Target, a bacterial MoaD/ThiS family protein: MDPGTHITVQVPGPLRAYCAGARELSVSAANVQAALLDLERRYPTLYAGVCHETGAVRRHINLFVNSNNVRDLQGVDTPLAPGDVLIILPSVSGG

Starting design, a 64-residue minibinder: QLFDLTPNERKGFEDLVDFENPDEIKEYTDDLYSAIYRRAGKPPKSENDFLKELVKIMLELRAQ

Backbone model:
Amino acid sequence: MDPGTHITVQVPGPLRAYCAGARELSVSAANVQAALLDLERRYPTLYAGVCHETGAVRRHINLFVNSNNVRDLQGVDTPLAPGDVLIILPSVSGG
Amino acid sequence: QLFDLTPNERKGFEDLVDFENPDEIKEYTDDLYSAIYRRAGKPPKSENDFLKELVKIMLELRAQ
């Protein structure tokens, strides 16, 4: 992990109960996978809402780095830059 | 560019990640779709394209 890359994770309403009601979390991570592993350590129930126990992102969960879906990028290997926003967004078409 | 949004459209984009349940998002979906279509001149081709435009507009509003 590279702890010097500070980014913001935006948590959707349905998952906020799993991180004490927080709308945003400050995370130090150099890529998406590192950010998700930080969530697994600090908020394991939130992580379980985002990822399967295999580490794969759940099909109904979208992850955006700024305005780009990571599925269009490098997936969980997508690099993060200081000040980036990682947005957790459930599918709007039915859940 | 963003200043021509209706109040419901603005609220939907600003609150995109704040909704407590998916049913709240569905209530704004038609307004958000209309705003995206009006701005792009064409409907989004997929849910992924729709979500990308939603997130883009939400971030632009929060940066103001």
């Amino acid at each position: 992990m590279d702890p010097g890359t500070h980014i913001t994770v935006q948590v959707p309403g349905p998952l906020r109960a799993y991180c004490a009601g927080a709308r945003e979390l400050s995370v130090s991570a150099a890529n998406v996978q590192a950010a998700l592993l930080d969530l697994e350590r600090r908020y394991p129930t939130l992580y379980a809402g985002v990822c399967h126990e295999t580490g794969a992102v759940r099909r109904h969960i979208n992850l955006f780095v700024n305005s780009n879906n990571v599925r269009d990028l490098q997936g969980v290997d997508t690099p993060l830059a200081p000040g980036d926003v990682l947005i957790i967004l459930p599918s709007v078409s039915g859940g | 560019q963003l200043f021509d949004l209706t109040p419901n459209e603005r609220k939907g984009f600003e609150d995109l990640v704040d909704f407590e349940n998916p049913d709240e998002i569905k209530e704004y979906t038609d307004d958000l779709y209309s705003a995206i279509y009006r701005r792009a001149g064409k409907p989004p081709k997929s849910e992924n394209d729709f979500l990308k435009e939603l997130v883009k507009i939400m971030l632009e509003l929060r940066a103001q």

All structures and binding outcomes here were computed, not measured. In the starting model, binder helix 1 lay against target G13, R16, R23 and L89. Binder helix 3 crossed the target's strand residues F64 and I87 and reached loops containing S67 and V92. Each mutant was made from and compared with the parent, the best design up to that point. All mutations were in the binder.

## L59F+R62I

L59 packed against target N66, S67 and I87, while R62 hydrogen-bonded to target Q10 near the like-charged R23. The pair was predicted to strongly disfavor complex formation. No reliable pose emerged. Phenylalanine may have crowded the site, and isoleucine could not supply the side-chain hydrogen bond.

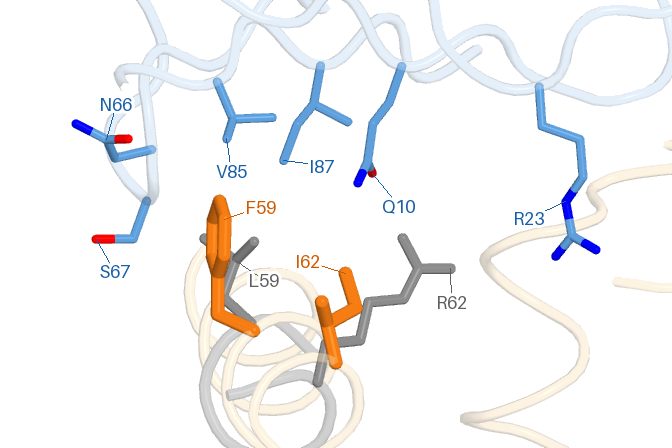
L59F+R62I near target Q10, R23, S67 and I87, with old side chains gray, new ones orange and target residues blue. In every panel, a dashed line is a polar contact in that particular model; the description keeps to bonds found in a majority of the models.

## E20I+K52L+M58A

K52 lay on target F64 and formed a salt bridge with D72. E20 grazed target G13 and P14, and M58 grazed Q10 and I87. The mutant was classified as sharply reducing predicted affinity. Its placement was uncertain, and the earlier contacts did not single out a cause.

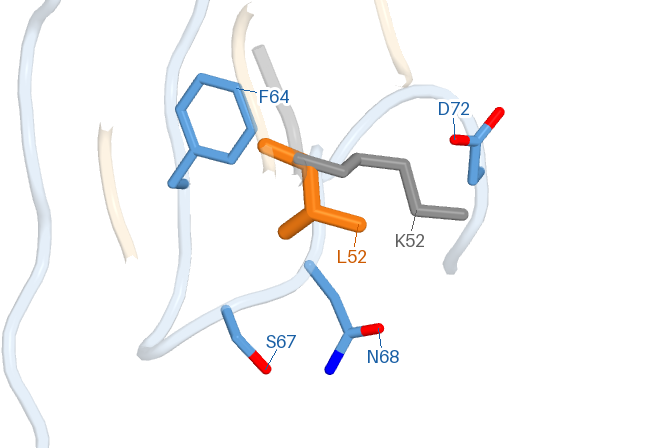
K52L beside target F64, S67, N68 and D72.

## D18S+E20F+E47L

D18 formed salt bridges with target R16 and R23, and E20 sat at the interface edge. E47 hydrogen-bonded to target S91, S93 and the V92 backbone. Modelling suggested that this variant may well bind less tightly than the parent. It had no dependable pose. Leucine could not replace the hydrogen bonds of E47, a possible contributor.

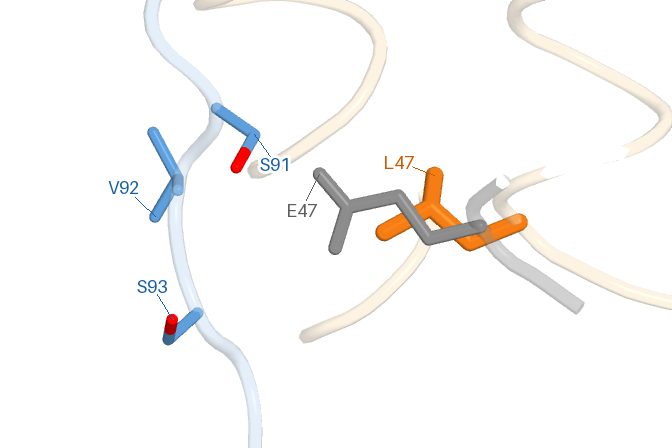
E47L beside target S91, V92 and S93.

## D18Q+E47K+K52Y

All three original residues made polar contacts with the target: D18 with the arginines, E47 with the S91–S93 loop and K52 with D72. The mutations were expected to weaken the complex greatly. The binder could not be placed reliably. Charge reversal at 47 or aromatic bulk at 52 may have been responsible.

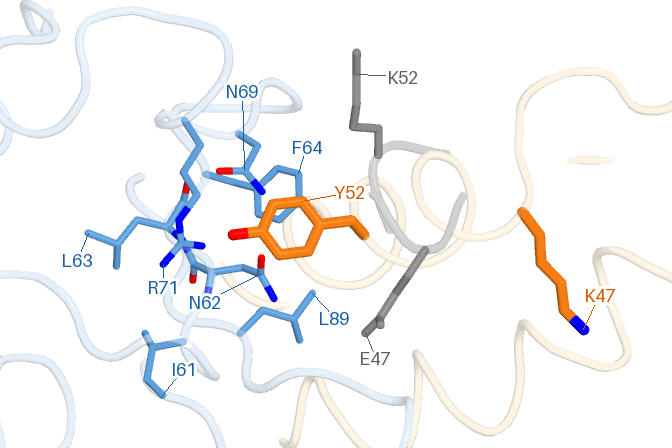
K52Y and E47K, laid onto the parent's pose, near target N62, F64, N69 and R71.

## E47Q+V55A+L59K

In helix 3, E47 bonded to the target's S91–S93 loop, V55 rested on target F64 and S67, and L59 covered I87. The combination was predicted to strongly disfavor complex formation. No convincing arrangement was found. Shrinking one nonpolar side chain and charging another probably undermined packing on the target strands.

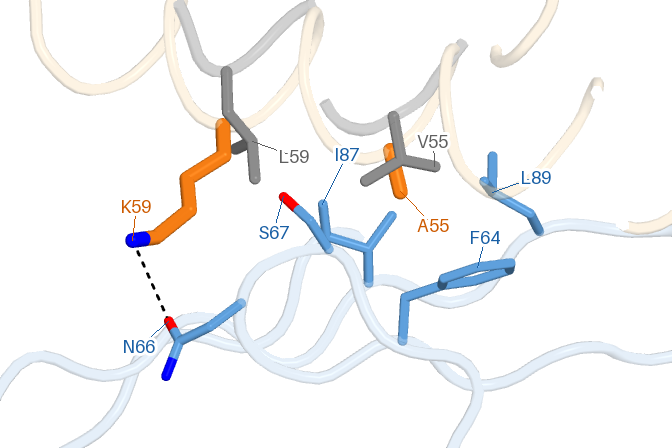
V55A and L59K near target F64, S67, I87 and L89.

## L51V+K52R

L51 packed on target F64 and V92, next to the K52 contacts with F64 and D72. This mutant was classed as affinity-reducing in the prediction, and its pose was unresolved. Arginine preserved the charge but added bulk, while valine shortened the reach and branched close to the backbone. Either could have disturbed the fit.

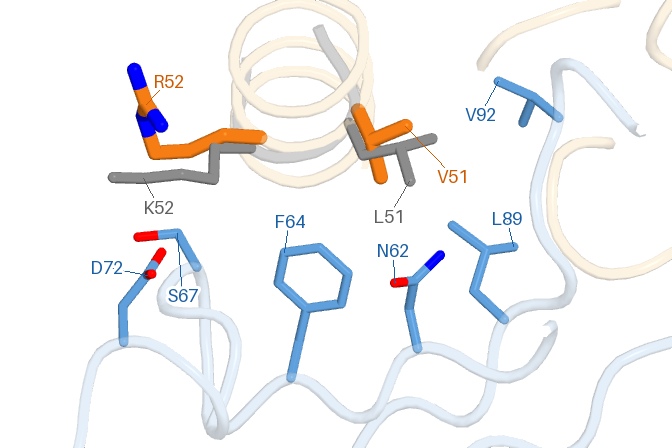
L51V+K52R near target F64, D72, L89 and V92.

## K26M+N48Y

K26, in helix 2, only brushed target V92, whereas N48 hydrogen-bonded to target N69 and D72. The modelled variant appeared likely to bind less tightly than the parent. No trustworthy pose was obtained. A large ring may have suited that polar patch poorly, although N48Y was not tested separately.

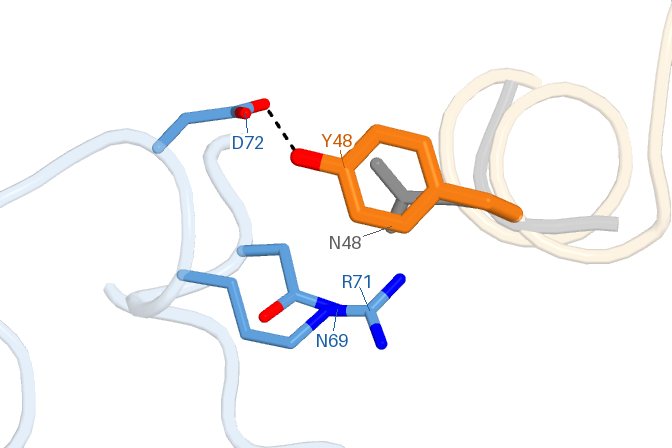
N48Y beside target N69, R71 and D72.

## D18G+F50Y

D18 paired with target R16 and R23, and F50 lightly touched target V92. The mutations were expected to leave complex stability about unchanged, so the parent was kept.

G18 merely grazed target P14, and K52 lost target F64 and D72. However, Y50 packed on target V92, L51 gained L89, and M58 settled against Q10 and I87. Added packing apparently offset the lost salt bridges.

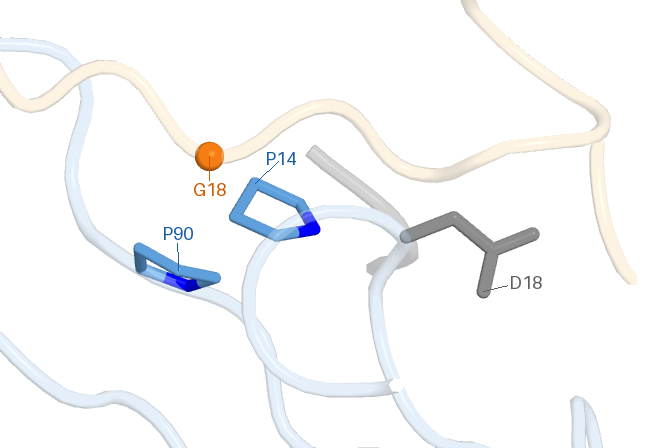
D18G near target P14 and P90, with the old binder laid onto the new pose.

## F19I+K52E

F19, in the loop after helix 1, made a backbone hydrogen bond with target G13, and K52 paired with target D72. Complex formation was predicted to be essentially unaffected, and neither mutation was retained.

I19 lost that backbone bond. E52 approached the like-charged target D72, but packed on F64, N68 and N69 and hydrogen-bonded to the N69 backbone. Binder E20 and K56 gained packing on target G13 and S67, respectively. These gains may have compensated, and a positive charge at 52 appeared dispensable.

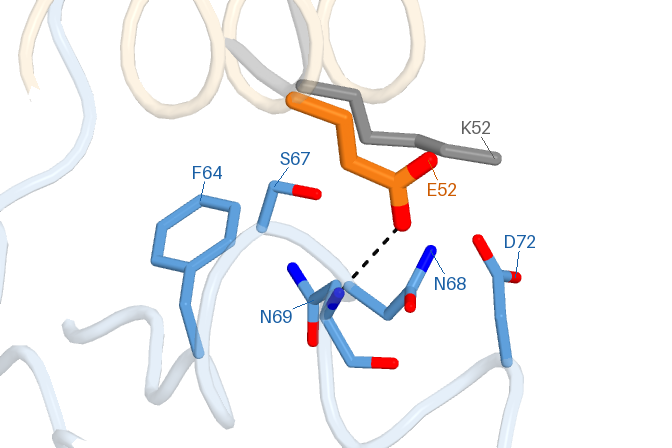
K52E beside target F64, N68, N69 and D72.

## F19Y+E20Y+L51I

F19 and E20 adjoined target G13, while L51 lay against target F64 and V92. The computed classification was affinity-reducing, with no well-defined pose. Like valine, isoleucine branched near the backbone at 51, which may have fitted poorly, but the tyrosines could also have contributed.

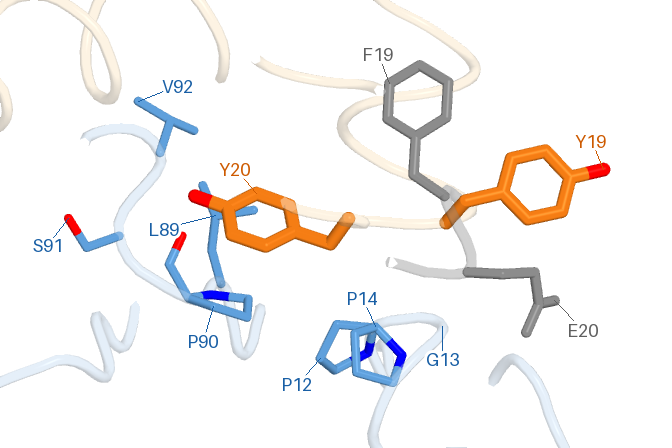
F19Y and E20Y, laid onto the parent's pose, near target P12, G13, P14 and L89.

## V17L+L51Q+V55I

V17 hydrogen-bonded through its backbone to target G13 and R16. L51 and V55 shared target F64 and also touched V92 and S67, respectively. Modelling indicated that this variant may well bind far more tightly, and it became the parent.

L17 kept the backbone bonds and added packing on target Q10, P12 and I87. I55 extended to target I87 and L89, while Q51 still met F64 and V92. Slightly larger aliphatic side chains at 17 and 55 probably covered the nonpolar strand surface more fully, although no single mutation was isolated.

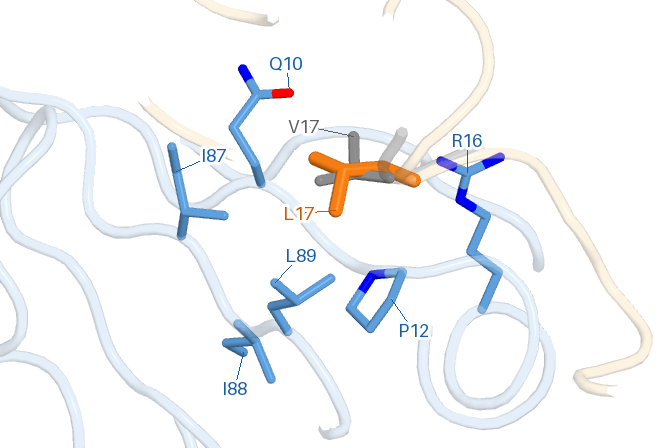
V17L near target Q10, P12, R16 and I87.

## D18E+E20L+F50L

In the new parent, D18 still engaged the target arginines, E20 skimmed target G13 and P14, and F50 packed on target V92. These mutations were expected to weaken the complex substantially. The pose was unreliable. Losing the ring at 50 or placing a nonpolar residue at loop position 20 may have mattered.

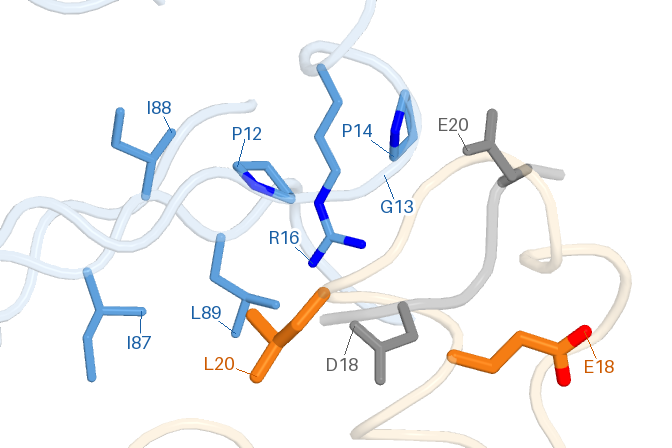
D18E and E20L, laid onto the parent's pose, near target G13, P14 and R16.

## E20D+Q51F

E20 made only marginal contact with target G13 and P14, and Q51 lay on target F64 and V92. The pair was predicted to strongly disfavor complex formation.

D20 remained marginal, while F51 and binder F19 both gained target L89. However, L17 lost target I87 and its backbone bond to G13, and binder I25 lost V92. The bulky ring plausibly shifted the binder, improving local packing at the expense of contacts elsewhere.

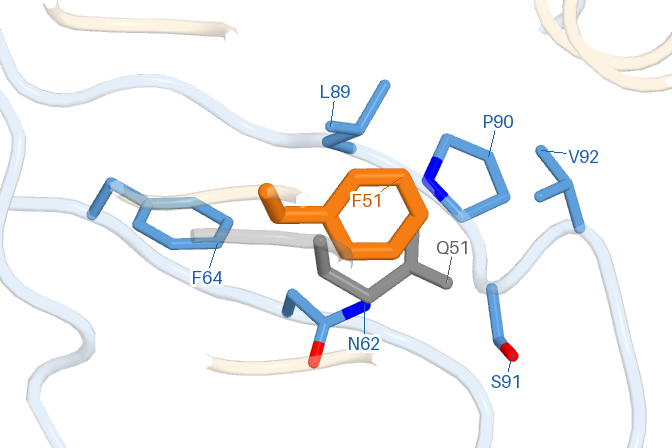
Q51F among target N62, F64, L89 and V92.

## K52T+E53Q

By this stage K52 only skirted target F64, S67 and N68, and E53 had no stable target contact. The mutant was classified as greatly enhancing predicted affinity and replaced the parent.

T52 packed on target F64, while Q53 still made no steady contact. Q51 gained target N62 and K56 gained S67, although L59 lost N66. Compact threonine may have let helix 3 seat better, but an indirect effect of neutralizing E53 could not be excluded.

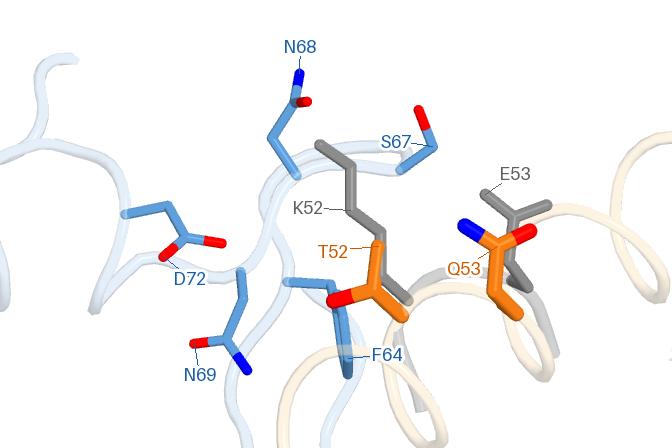
K52T+E53Q near target F64, S67, N68 and D72.

## L17W+F50I+I55D

L17 packed on target Q10, P12 and I87, F50 on V92 and G94, and I55 on F64, I87 and L89. The variant was predicted to bind far less tightly than the parent and lacked a credible pose. Aspartate at 55 would be costly to bury against nonpolar residues, and tryptophan may have been too large at 17.

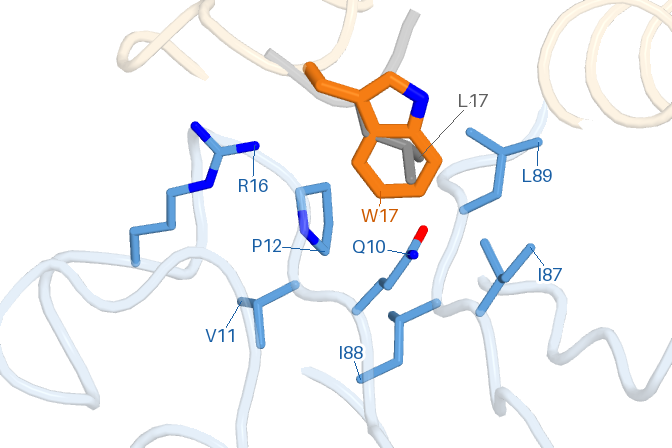
L17W near target Q10, P12, R16 and I87.

## L54Q+M58R+L59K

Along helix 3, L54 met target V92, M58 brushed I87, and L59 rested on S67 and I87. The mutations were expected to weaken the complex severely. No binding mode could be assigned with confidence. Making this nonpolar face polar and charged probably left it mismatched to the target's valine and isoleucine.

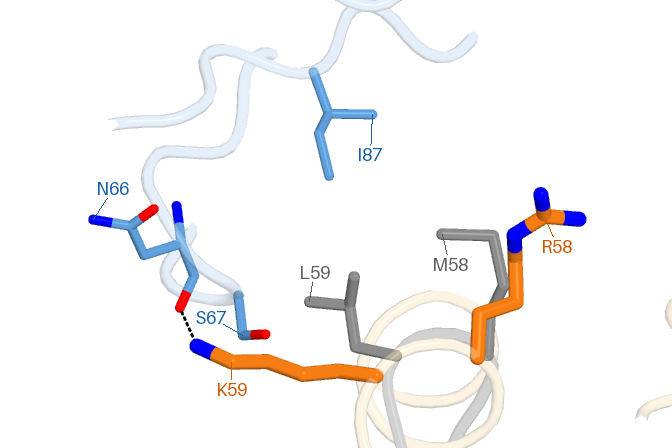
L59K and M58R near target N66, S67 and I87.

## D18N+E20F+Q51I

D18 retained its salt bridges and E20 remained peripheral. Q51 now packed on target N62 and S91 and hydrogen-bonded to the V92 backbone. The set was predicted to strongly disfavor complex formation, and its position on the target was indeterminate. Isoleucine could not form the glutamine's hydrogen bond, and asparagine removed the charge at 18, so both were plausible contributors.

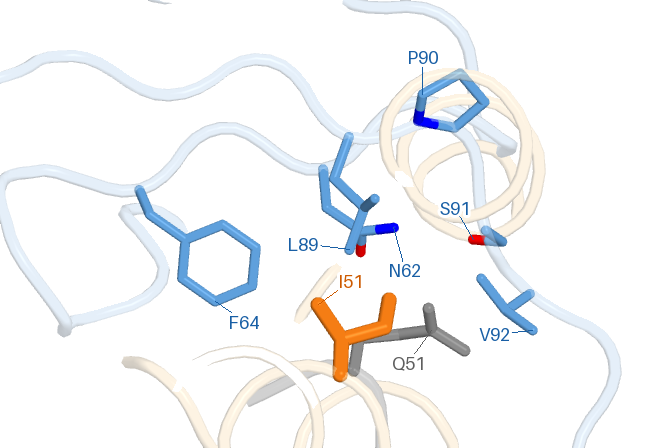
Q51I, laid onto the parent's pose, among target N62, F64, S91 and V92.

## L17V+I55V

L17 and I55 both touched target I87, and this mutant returned them to their starting valines. It was classed as lowering predicted affinity.

V17 kept its backbone bonds and target P12 but lost Q10 and I87. V55 retained only target F64, which binder T52 no longer packed against. Because Q51 was unchanged, the result supported a joint contribution from the longer side chains at 17 and 55.

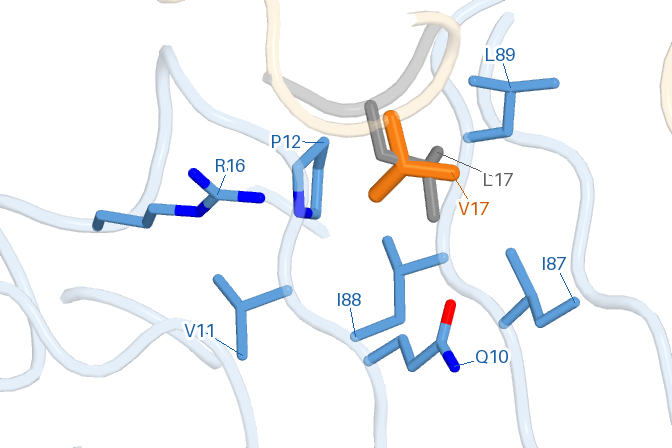
L17V near target Q10, P12, R16 and I87.

## Final design and target preferences

The best design carried V17L+L51Q+K52T+E53Q+V55I: QLFDLTPNERKGFEDLLDFENPDEIKEYTDDLYSAIYRRAGKPPKSENDFQTQLIKIMLELRAQ

Its modelled interface was confident, and it was predicted to bind far better than the starting design.

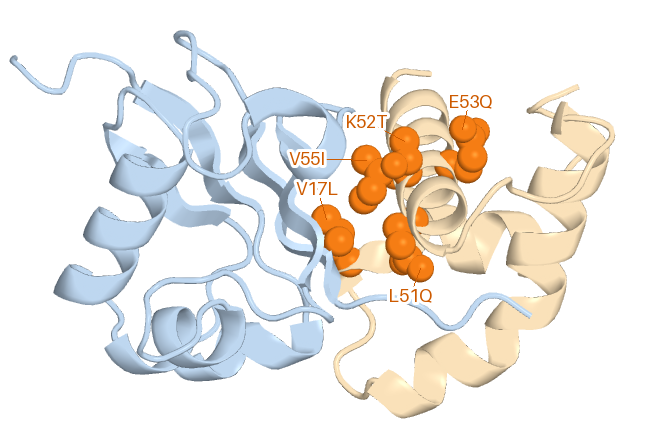
The final complex, with the target pale blue, the binder pale orange and side chains that differ from the start as orange spheres.

The predictions favored medium-sized aliphatic side chains over the target's strands: leucine at binder 17 against target P12 and I87, isoleucine at 55 against F64, I87 and L89, and leucine at 59 against I87. Binder I25, F50 and L54 supplied nonpolar cover for target V92. Glutamine suited binder 51, where it could bond to the target backbone, and compact threonine at 52, introduced with Q53, suited target F64.

The favored design also kept the backbone bonds from binder 17 to target G13 and R16, and the bond from binder R62 to target Q10. Salt bridges appeared more negotiable: binder D18 remained paired with target R16 and R23 but had once been replaced without predicted loss, and the bridge to target D72 was not needed.

Mostly on evidence from combined mutations, the predictions argued against charges at binder 55, 58 and 59, valine at both 17 and 55, tryptophan at 17, aromatic or beta-branched residues at 51, and large nonpolar residues at 20.